Side-chain preferences at a nanobody interface with a Tox-REase-9 domain

A tryptophan in a surface loop is the most distinctive residue of the site studied here, on a Tox-REase-9 domain-containing protein from Actinomycetes. On one side of it lies a loop of mixed acidic and hydrophobic residues, and on the other a helix bearing a methionine and a threonine. The binder was a nanobody, and both chains are numbered sequentially, without an antibody numbering scheme. All structures were predicted, and the effect of each edit was judged by comparing modelled interfaces, with nothing measured experimentally.

Target sequence: MSYKNALGAGCDFEVTLPSGLRPDAVDWKNRVVRELKSDAKSSQATGRRQLKQYVAELEEMTGQSWTGHLDTYKRFG

Starting nanobody: QVQLVESGGGLAKPGGSLRLSCVATGTIYRINIMGWYRQAPGKDRELVAEINSYGDTKYADSVKGRFTISRDDAKNAVYLQMSDLKSEDTAVYYCNIIALIVRGKRTPLGSYWGQGTRVTVSS

Co-folded model of the target and the binder:
């Protein structure tokens, strides 16, 4: 099942933030921004840094609290 | 391009009612949040009410029970029904949307503001 199908309706994909950053999914109902990375430690670390930036922008823009959520997929398949 | 046009402001007496309207036009893909803010002379702009695309609302404590926000997605419109108006409600009211805009193959997220409509509550 693809990442978009797993998250379903209610998420926006292909969002470009004012800074030019592009989170993988924005869940407006739950105020969660998501990033998909492989399970490699370096990829996960990158994803967490990106999520901090996405959250900061969304909180500034909306005046509401947001949560970053890292999703992972297995490499080697 | 996105344009917001507010209407419905004016003069009211204490205890009276007004209904503000705001219509968004332009290359809008999806409006995620619509809201009303206000700014009284000498004060900072403050949130009055907002509504997301799921119907969830948030109100300033000072207006709870007196103001009702609603949206009409077919018209890309947001409304503020103001009842039991008080002198402290006197301000310029601004419409705001947070929306995805169509720009080529991209849908950038932006925050857009109207020019404001003045509400004066006085005896």
């Amino acid at each position: 099942m693809s990442y978009k199908n797993a998250l379903g309706a209610g998420c926006d994909f292909e969002v470009t933030l004012p800074s030019g950053l592009r989170p993988d999914a924005v869940d407006w109902k739950n105020r969660v921004v998501r990033e998909l990375k492989s399970d490699a430690k370096s990829s996960q670390a990158t994803g967490r840094r990106q999520l901090k930036q996405y959250v900061a922008e969304l909180e500034e823009m909306t005046g509401q609290s947001w949560t970053g959520h890292l999703d992972t997929y297995k490499r080697f398949g | 391009q996105v344009q917001l046009v507010e209407s419905g402001g004016g003069l009211a007496k204490p205890g009276g009612s007004l209904r503000l309207s705001c219509v968004a036009t332009g290359t809008i893909y999806r409006i995620n949040i619509m809201g009303w803010y206000r700014q009284a002379p000498g004060k900072d702009r403050e949130l009055v009410a907002e509504i997301n695309s799921y119907g969830d609302t948030k109100y300033a404590d000072s207006v709870k029970g007196r103001f009702t926000i609603s949206r009409d997605d077919a018209k890309n419109a947001v409304y503020l029904q103001m009842s039991d108006l008080k002198s402290e409600d006197t301000a310029v009211y601004y419409c705001n949307i947070i929306a995805l805009i169509v720009r080529g193959k991209r849908t950038p997220l932006g925050s857009y503001w109207g020019q404001g409509t003045r509400v004066t509550v006085s005896s």

In the starting model, the target's tryptophan, W28, was surrounded by the nanobody's N32 and I33 from CDR1, Y54 from CDR2 and L109 from CDR3. The binder's R30 formed a salt bridge with target D12, and its E50 a hydrogen bond with target Q64. In CDR3, I98 rested against the target's helical M61 and T62, while L100, T107 and L109 lay along the target loop from D12 to T16. Each candidate was made from the working design, the best found up to that point, and compared with it.

The first candidate, P108D in CDR3, was predicted to improve binding. Both proline and aspartate only grazed target T16, but the neighbouring binder residue T107 exchanged its hydrogen bond to the backbone of target E14 for a backbone-to-backbone bond with T16. Removing the proline ring may have let this stretch align better with the target loop. The edit entered the working design.

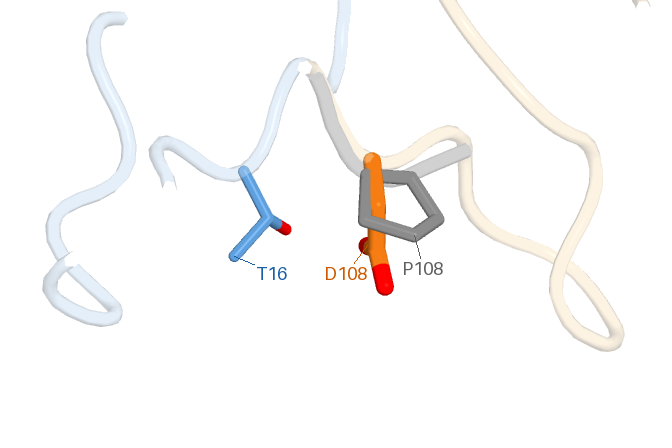
P108D beside target T16, with the old side chain in gray, the new one in orange and the target in blue. Throughout, dashed lines are the polar contacts of just the one model drawn; the text goes by what most predictions agree on, which may be fewer bonds.

K105R+L109W, both in CDR3, was predicted to be severely deleterious. K105 had made no persistent contact, whereas L109 had paired its backbone with target T16 and set its side chain against L17, W28 and M61. The edited nanobody could not be placed reliably on the target. Crowding by the tryptophan was a plausible cause, but this candidate could not separate the two edits, and neither was kept.

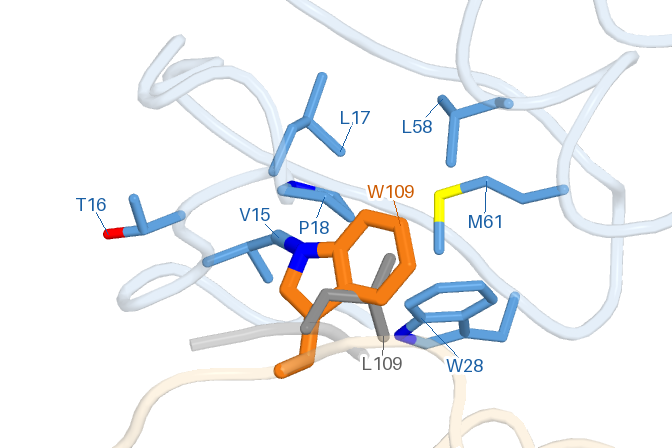
The L109W edit with target V15, T16, L17, P18, W28, L58 and M61.

Y54V in CDR2 underperformed in silico. The tyrosine had lain against target W28 and K29, and valine kept no lasting contact with either. The short side chain presumably could not reach the surface that the ring had covered. Although binder I98 gained a contact with W28, the balance was unfavourable and tyrosine stayed.

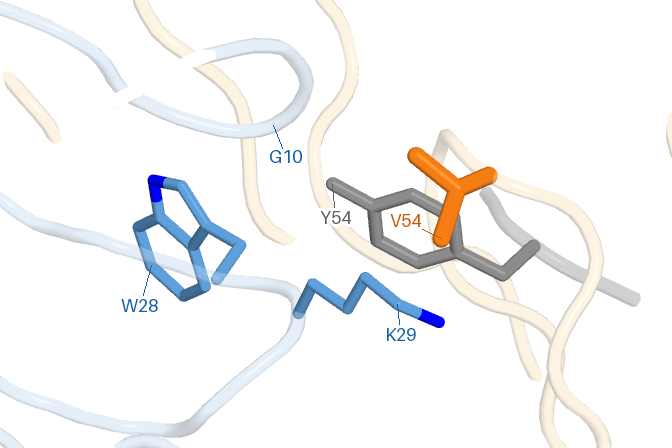
Y54V near target G10, W28 and K29.

In CDR1, N32P was predicted to be beneficial. Asparagine had hydrogen-bonded to target D12 and leaned on W28, and proline kept only the W28 contact. The contacts alone therefore did not explain the gain. Proline restricts the backbone and may have held CDR1 in a suitable shape, while offering a small nonpolar face to the tryptophan. It was carried forward together with D108.

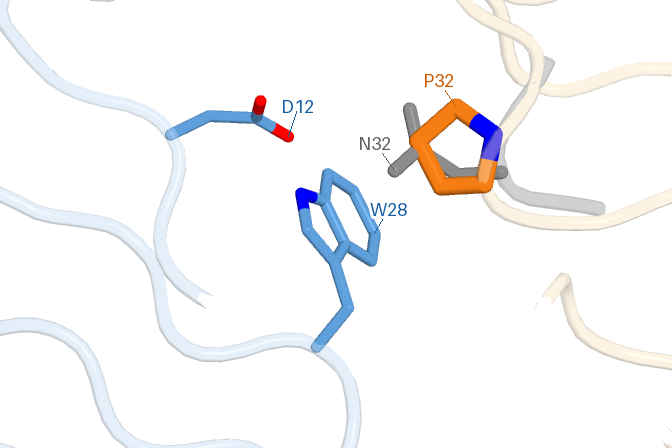
N32P with target D12 and W28.

Changing that proline to tryptophan, P32W, was predicted to impair binding greatly. The new residue touched target W28 just as proline had, so no lost contact accounted for the result. Added bulk or the loss of backbone restraint could have been responsible, and proline was retained.

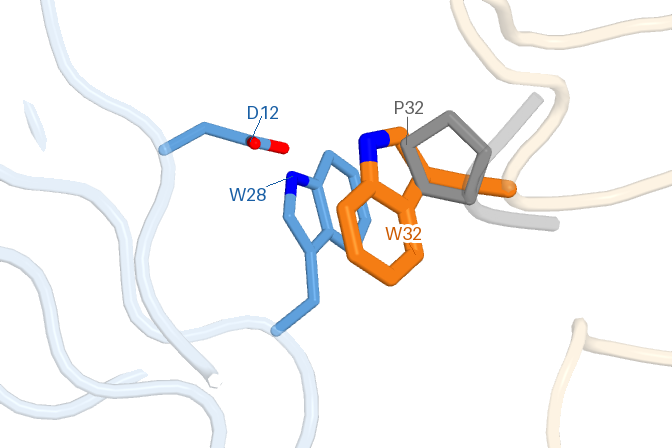
P32W with target D12 and W28.

L109W on its own was predicted to be highly damaging. Leucine had joined a backbone hydrogen bond to target T16 with side-chain contacts to W28 and M61, and with tryptophan the model again found no dependable arrangement of the complex. This edit was thus sufficient for a loss like that seen with K105R+L109W, probably because the indole was too large for the space. It was discarded.

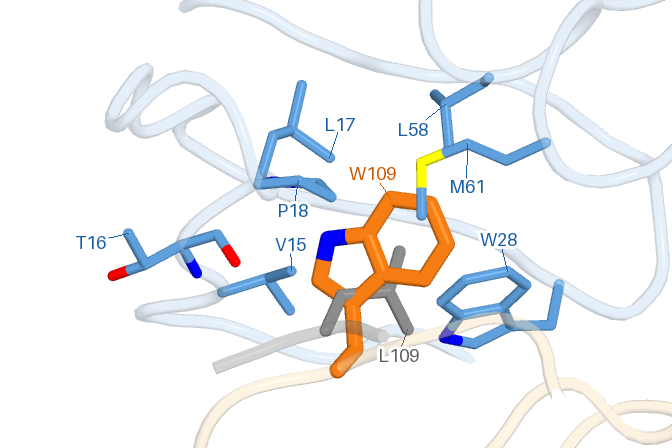
L109W among target V15, T16, L17, P18, W28, L58 and M61.

L109Y also fell far below the working design in silico. In place of leucine's defined contacts with target T16, W28 and M61, the nanobody's position became uncertain. The similar behaviour of two aromatic residues suggested that this hydrophobic recess could not accommodate a large, rigid ring. Leucine remained.

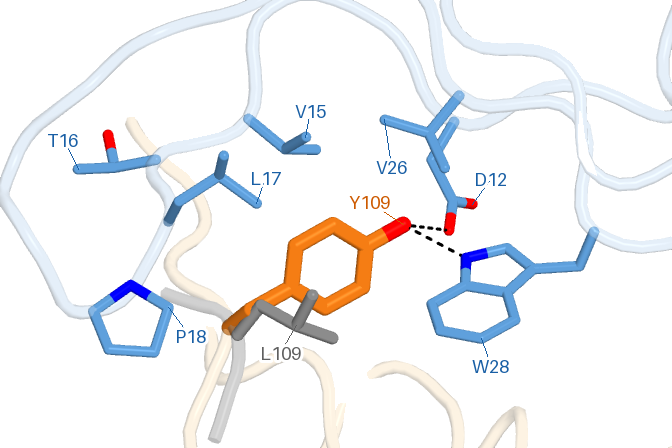
L109Y among target D12, V15, T16, L17, P18, V26 and W28.

At the next CDR3 position, G110Q was predicted to be neutral. Glycine had made no regular contact, and glutamine merely brushed target M61. A salt bridge also appeared between binder D56 and target K29, without a net advantage. The position seemed to lie at the rim of the interface, and the edit was not adopted.

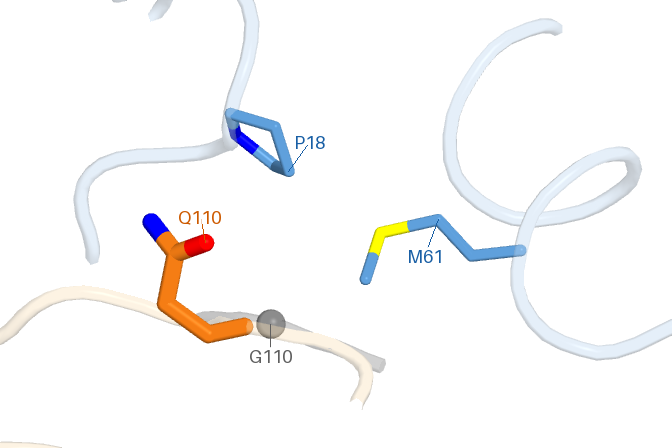
G110Q with target P18 and M61.

L109V was predicted to be tolerated, performing about as well as leucine. Valine preserved the backbone bond to target T16 and the contacts with W28 and M61, and also met V15 and L17. Elsewhere, binder D56 formed a salt bridge with target K29, while binder I33 lost touch with T62. A compact aliphatic side chain apparently suited the recess where aromatic ones had not. With no clear gain, the working design kept leucine.

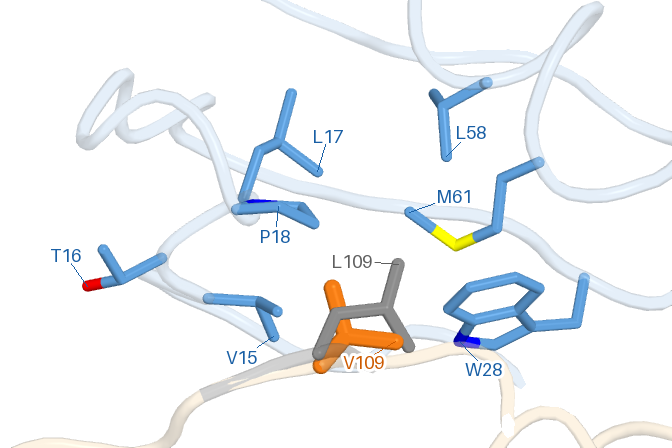
L109V among target V15, T16, L17, P18, W28, L58 and M61.

P32T in CDR1 was predicted to be deleterious. Threonine maintained the contact with target W28, so the contacts again offered no explanation. Because threonine is small, the result pointed toward the loss of proline's backbone restraint more than toward bulk alone. The edit was dropped.

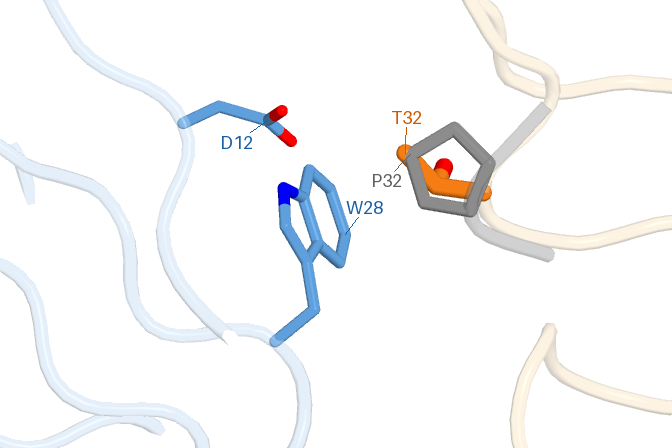
P32T with target D12 and W28.

G110Y left predicted binding essentially unchanged. Where glycine had made no sustained contact, tyrosine skimmed target M61, and the binder's E50 and K58 settled against target Q64. Tolerance of both glutamine and tyrosine suggested that a side chain here pointed mostly into solvent. Glycine was kept.

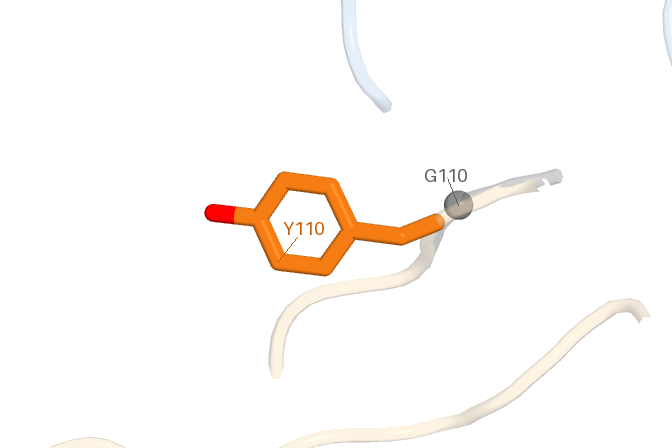
G110Y, with no target residue close enough to be drawn.

P32V underperformed by a wide margin in silico. Valine, like proline, rested against target W28, and the contacts did not reveal why it fared so poorly. Since it is nonpolar and close to proline in size, hydrophobicity seemed insufficient at this position. Proline, which stayed, had now outperformed asparagine, tryptophan, threonine and valine, consistent with a role in shaping the loop.

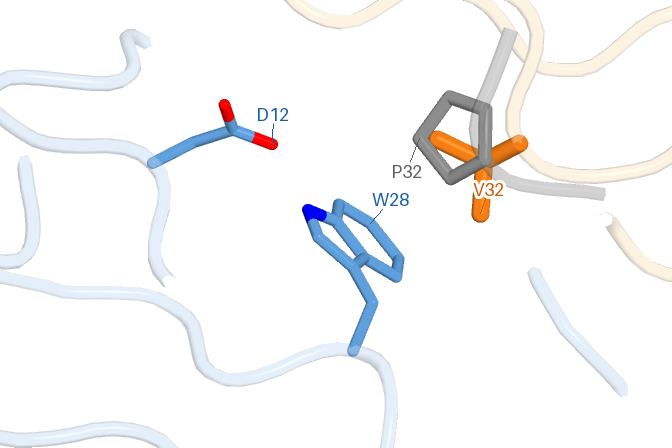
P32V with target D12 and W28.

Y54W in CDR2 was predicted to be strongly deleterious. Tryptophan reached target W28 and K29 as tyrosine had, but the nanobody shifted on the target. The larger ring may have fitted only by displacing the rest of the interface. Taken with Y54V, this suggested a narrow size preference, and tyrosine was retained.

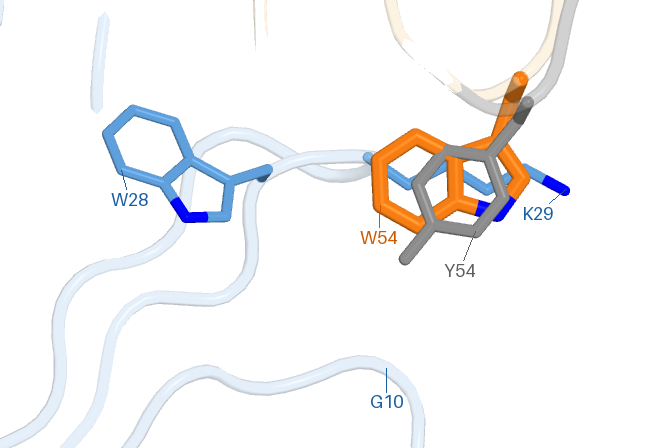
Y54W near target G10, W28 and K29.

The CDR3 pair R106W+T107R was predicted to be advantageous. R106 had hydrogen-bonded to target T16, whereas W106 lay against E14 and R22. At position 107, arginine kept threonine's backbone pairing with T16 and extended it to E14. The indole plausibly covered the aliphatic parts of the two charged target residues, and it removed a positive charge that had sat near R22 in the starting model. Neither edit was tested alone, so the gain belonged to the pair, and both joined the working design.

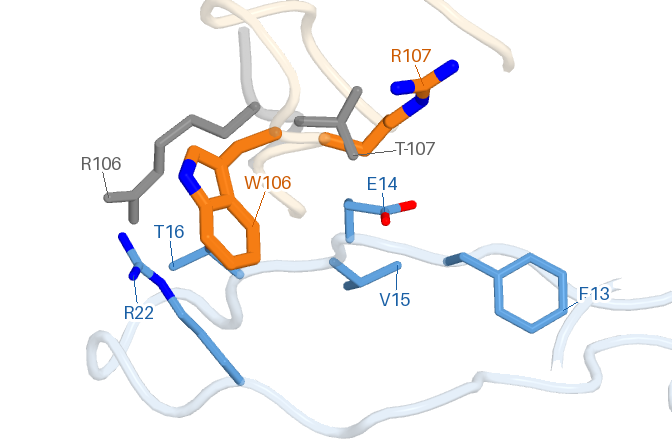
R106W+T107R with target F13, E14, V15, T16 and R22.

L100V in CDR3 was predicted to impair binding. Valine still contacted target D12 and V15, but its neighbours rearranged. Binder W106 lost its contact with target E14, and R107 lost its backbone bond to the same residue. New contacts of R107 with V15 and of L109 with L17 did not compensate, nor did the separation of binder R103 from the like-charged target R22. The longer leucine probably helped to position the loop along E14, and it was kept.

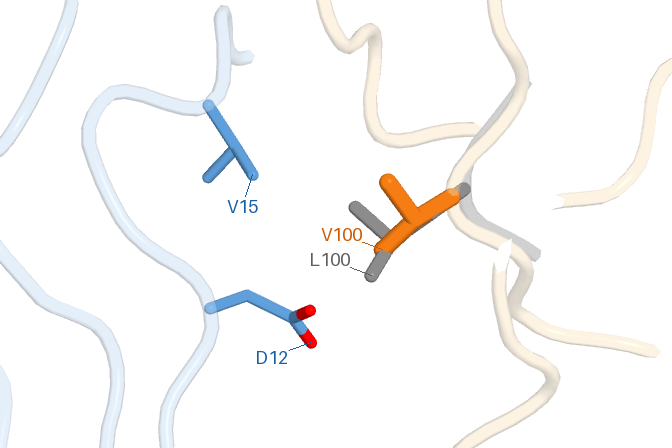
L100V with target D12 and V15.

R30F+I98M, spanning CDR1 and CDR3, was predicted to be very damaging. R30 had lain against target D12 and formed a salt bridge with it, while I98 had covered M61 and T62. After the edits, no trustworthy placement of the nanobody emerged. Phenylalanine cannot supply the salt bridge, and flexible methionine may fit the helix less well than branched isoleucine, but their contributions could not be separated. Both were rejected.

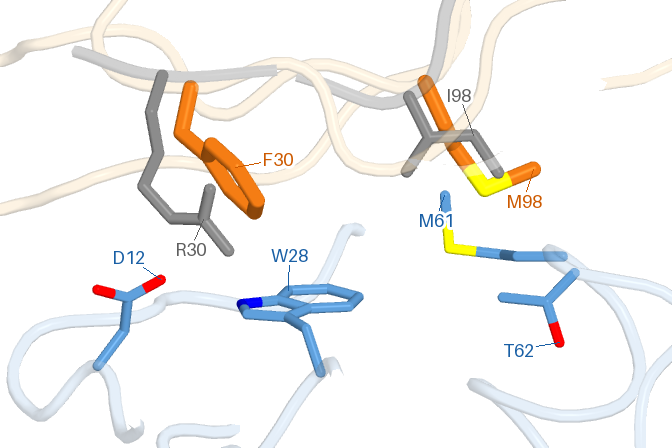
R30F+I98M with target D12, W28, M61 and T62.

The best design overall therefore carried N32P+R106W+T107R+P108D. It far outperformed the starting nanobody in silico, and its interface was predicted with confidence.

Final nanobody: QVQLVESGGGLAKPGGSLRLSCVATGTIYRIPIMGWYRQAPGKDRELVAEINSYGDTKYADSVKGRFTISRDDAKNAVYLQMSDLKSEDTAVYYCNIIALIVRGKWRDLGSYWGQGTRVTVSS

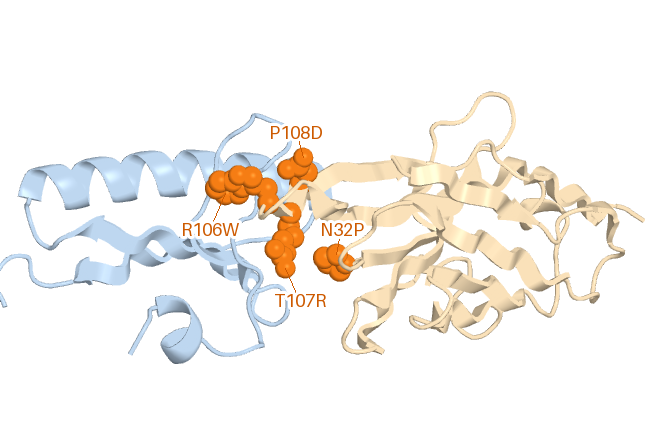
The final complex, with the target in pale blue, the binder in pale orange and the side chains that differ from the start as orange spheres.

For this target, the predictions favoured close, size-matched packing around W28 and the neighbouring helix. On the binder, this meant proline at 32, tyrosine at 54 and leucine or valine at 109, with I33 and I98 against the helix. Along the target loop, they favoured backbone pairing with E14 and T16 through binder positions 107 and 109, supported by leucine at 100, aspartate in place of proline at 108, and the W106 and R107 pair. The salt bridge from binder R30 to target D12 and the hydrogen bond from binder E50 to target Q64 persisted in the final model, although neither residue was edited alone. Position 110 accepted larger side chains without predicted benefit. The changes to avoid, by the same predictions, were aromatic residues at 109, the tested replacements of proline at 32, valine or tryptophan at 54, shortening leucine at 100, and R30F together with I98M.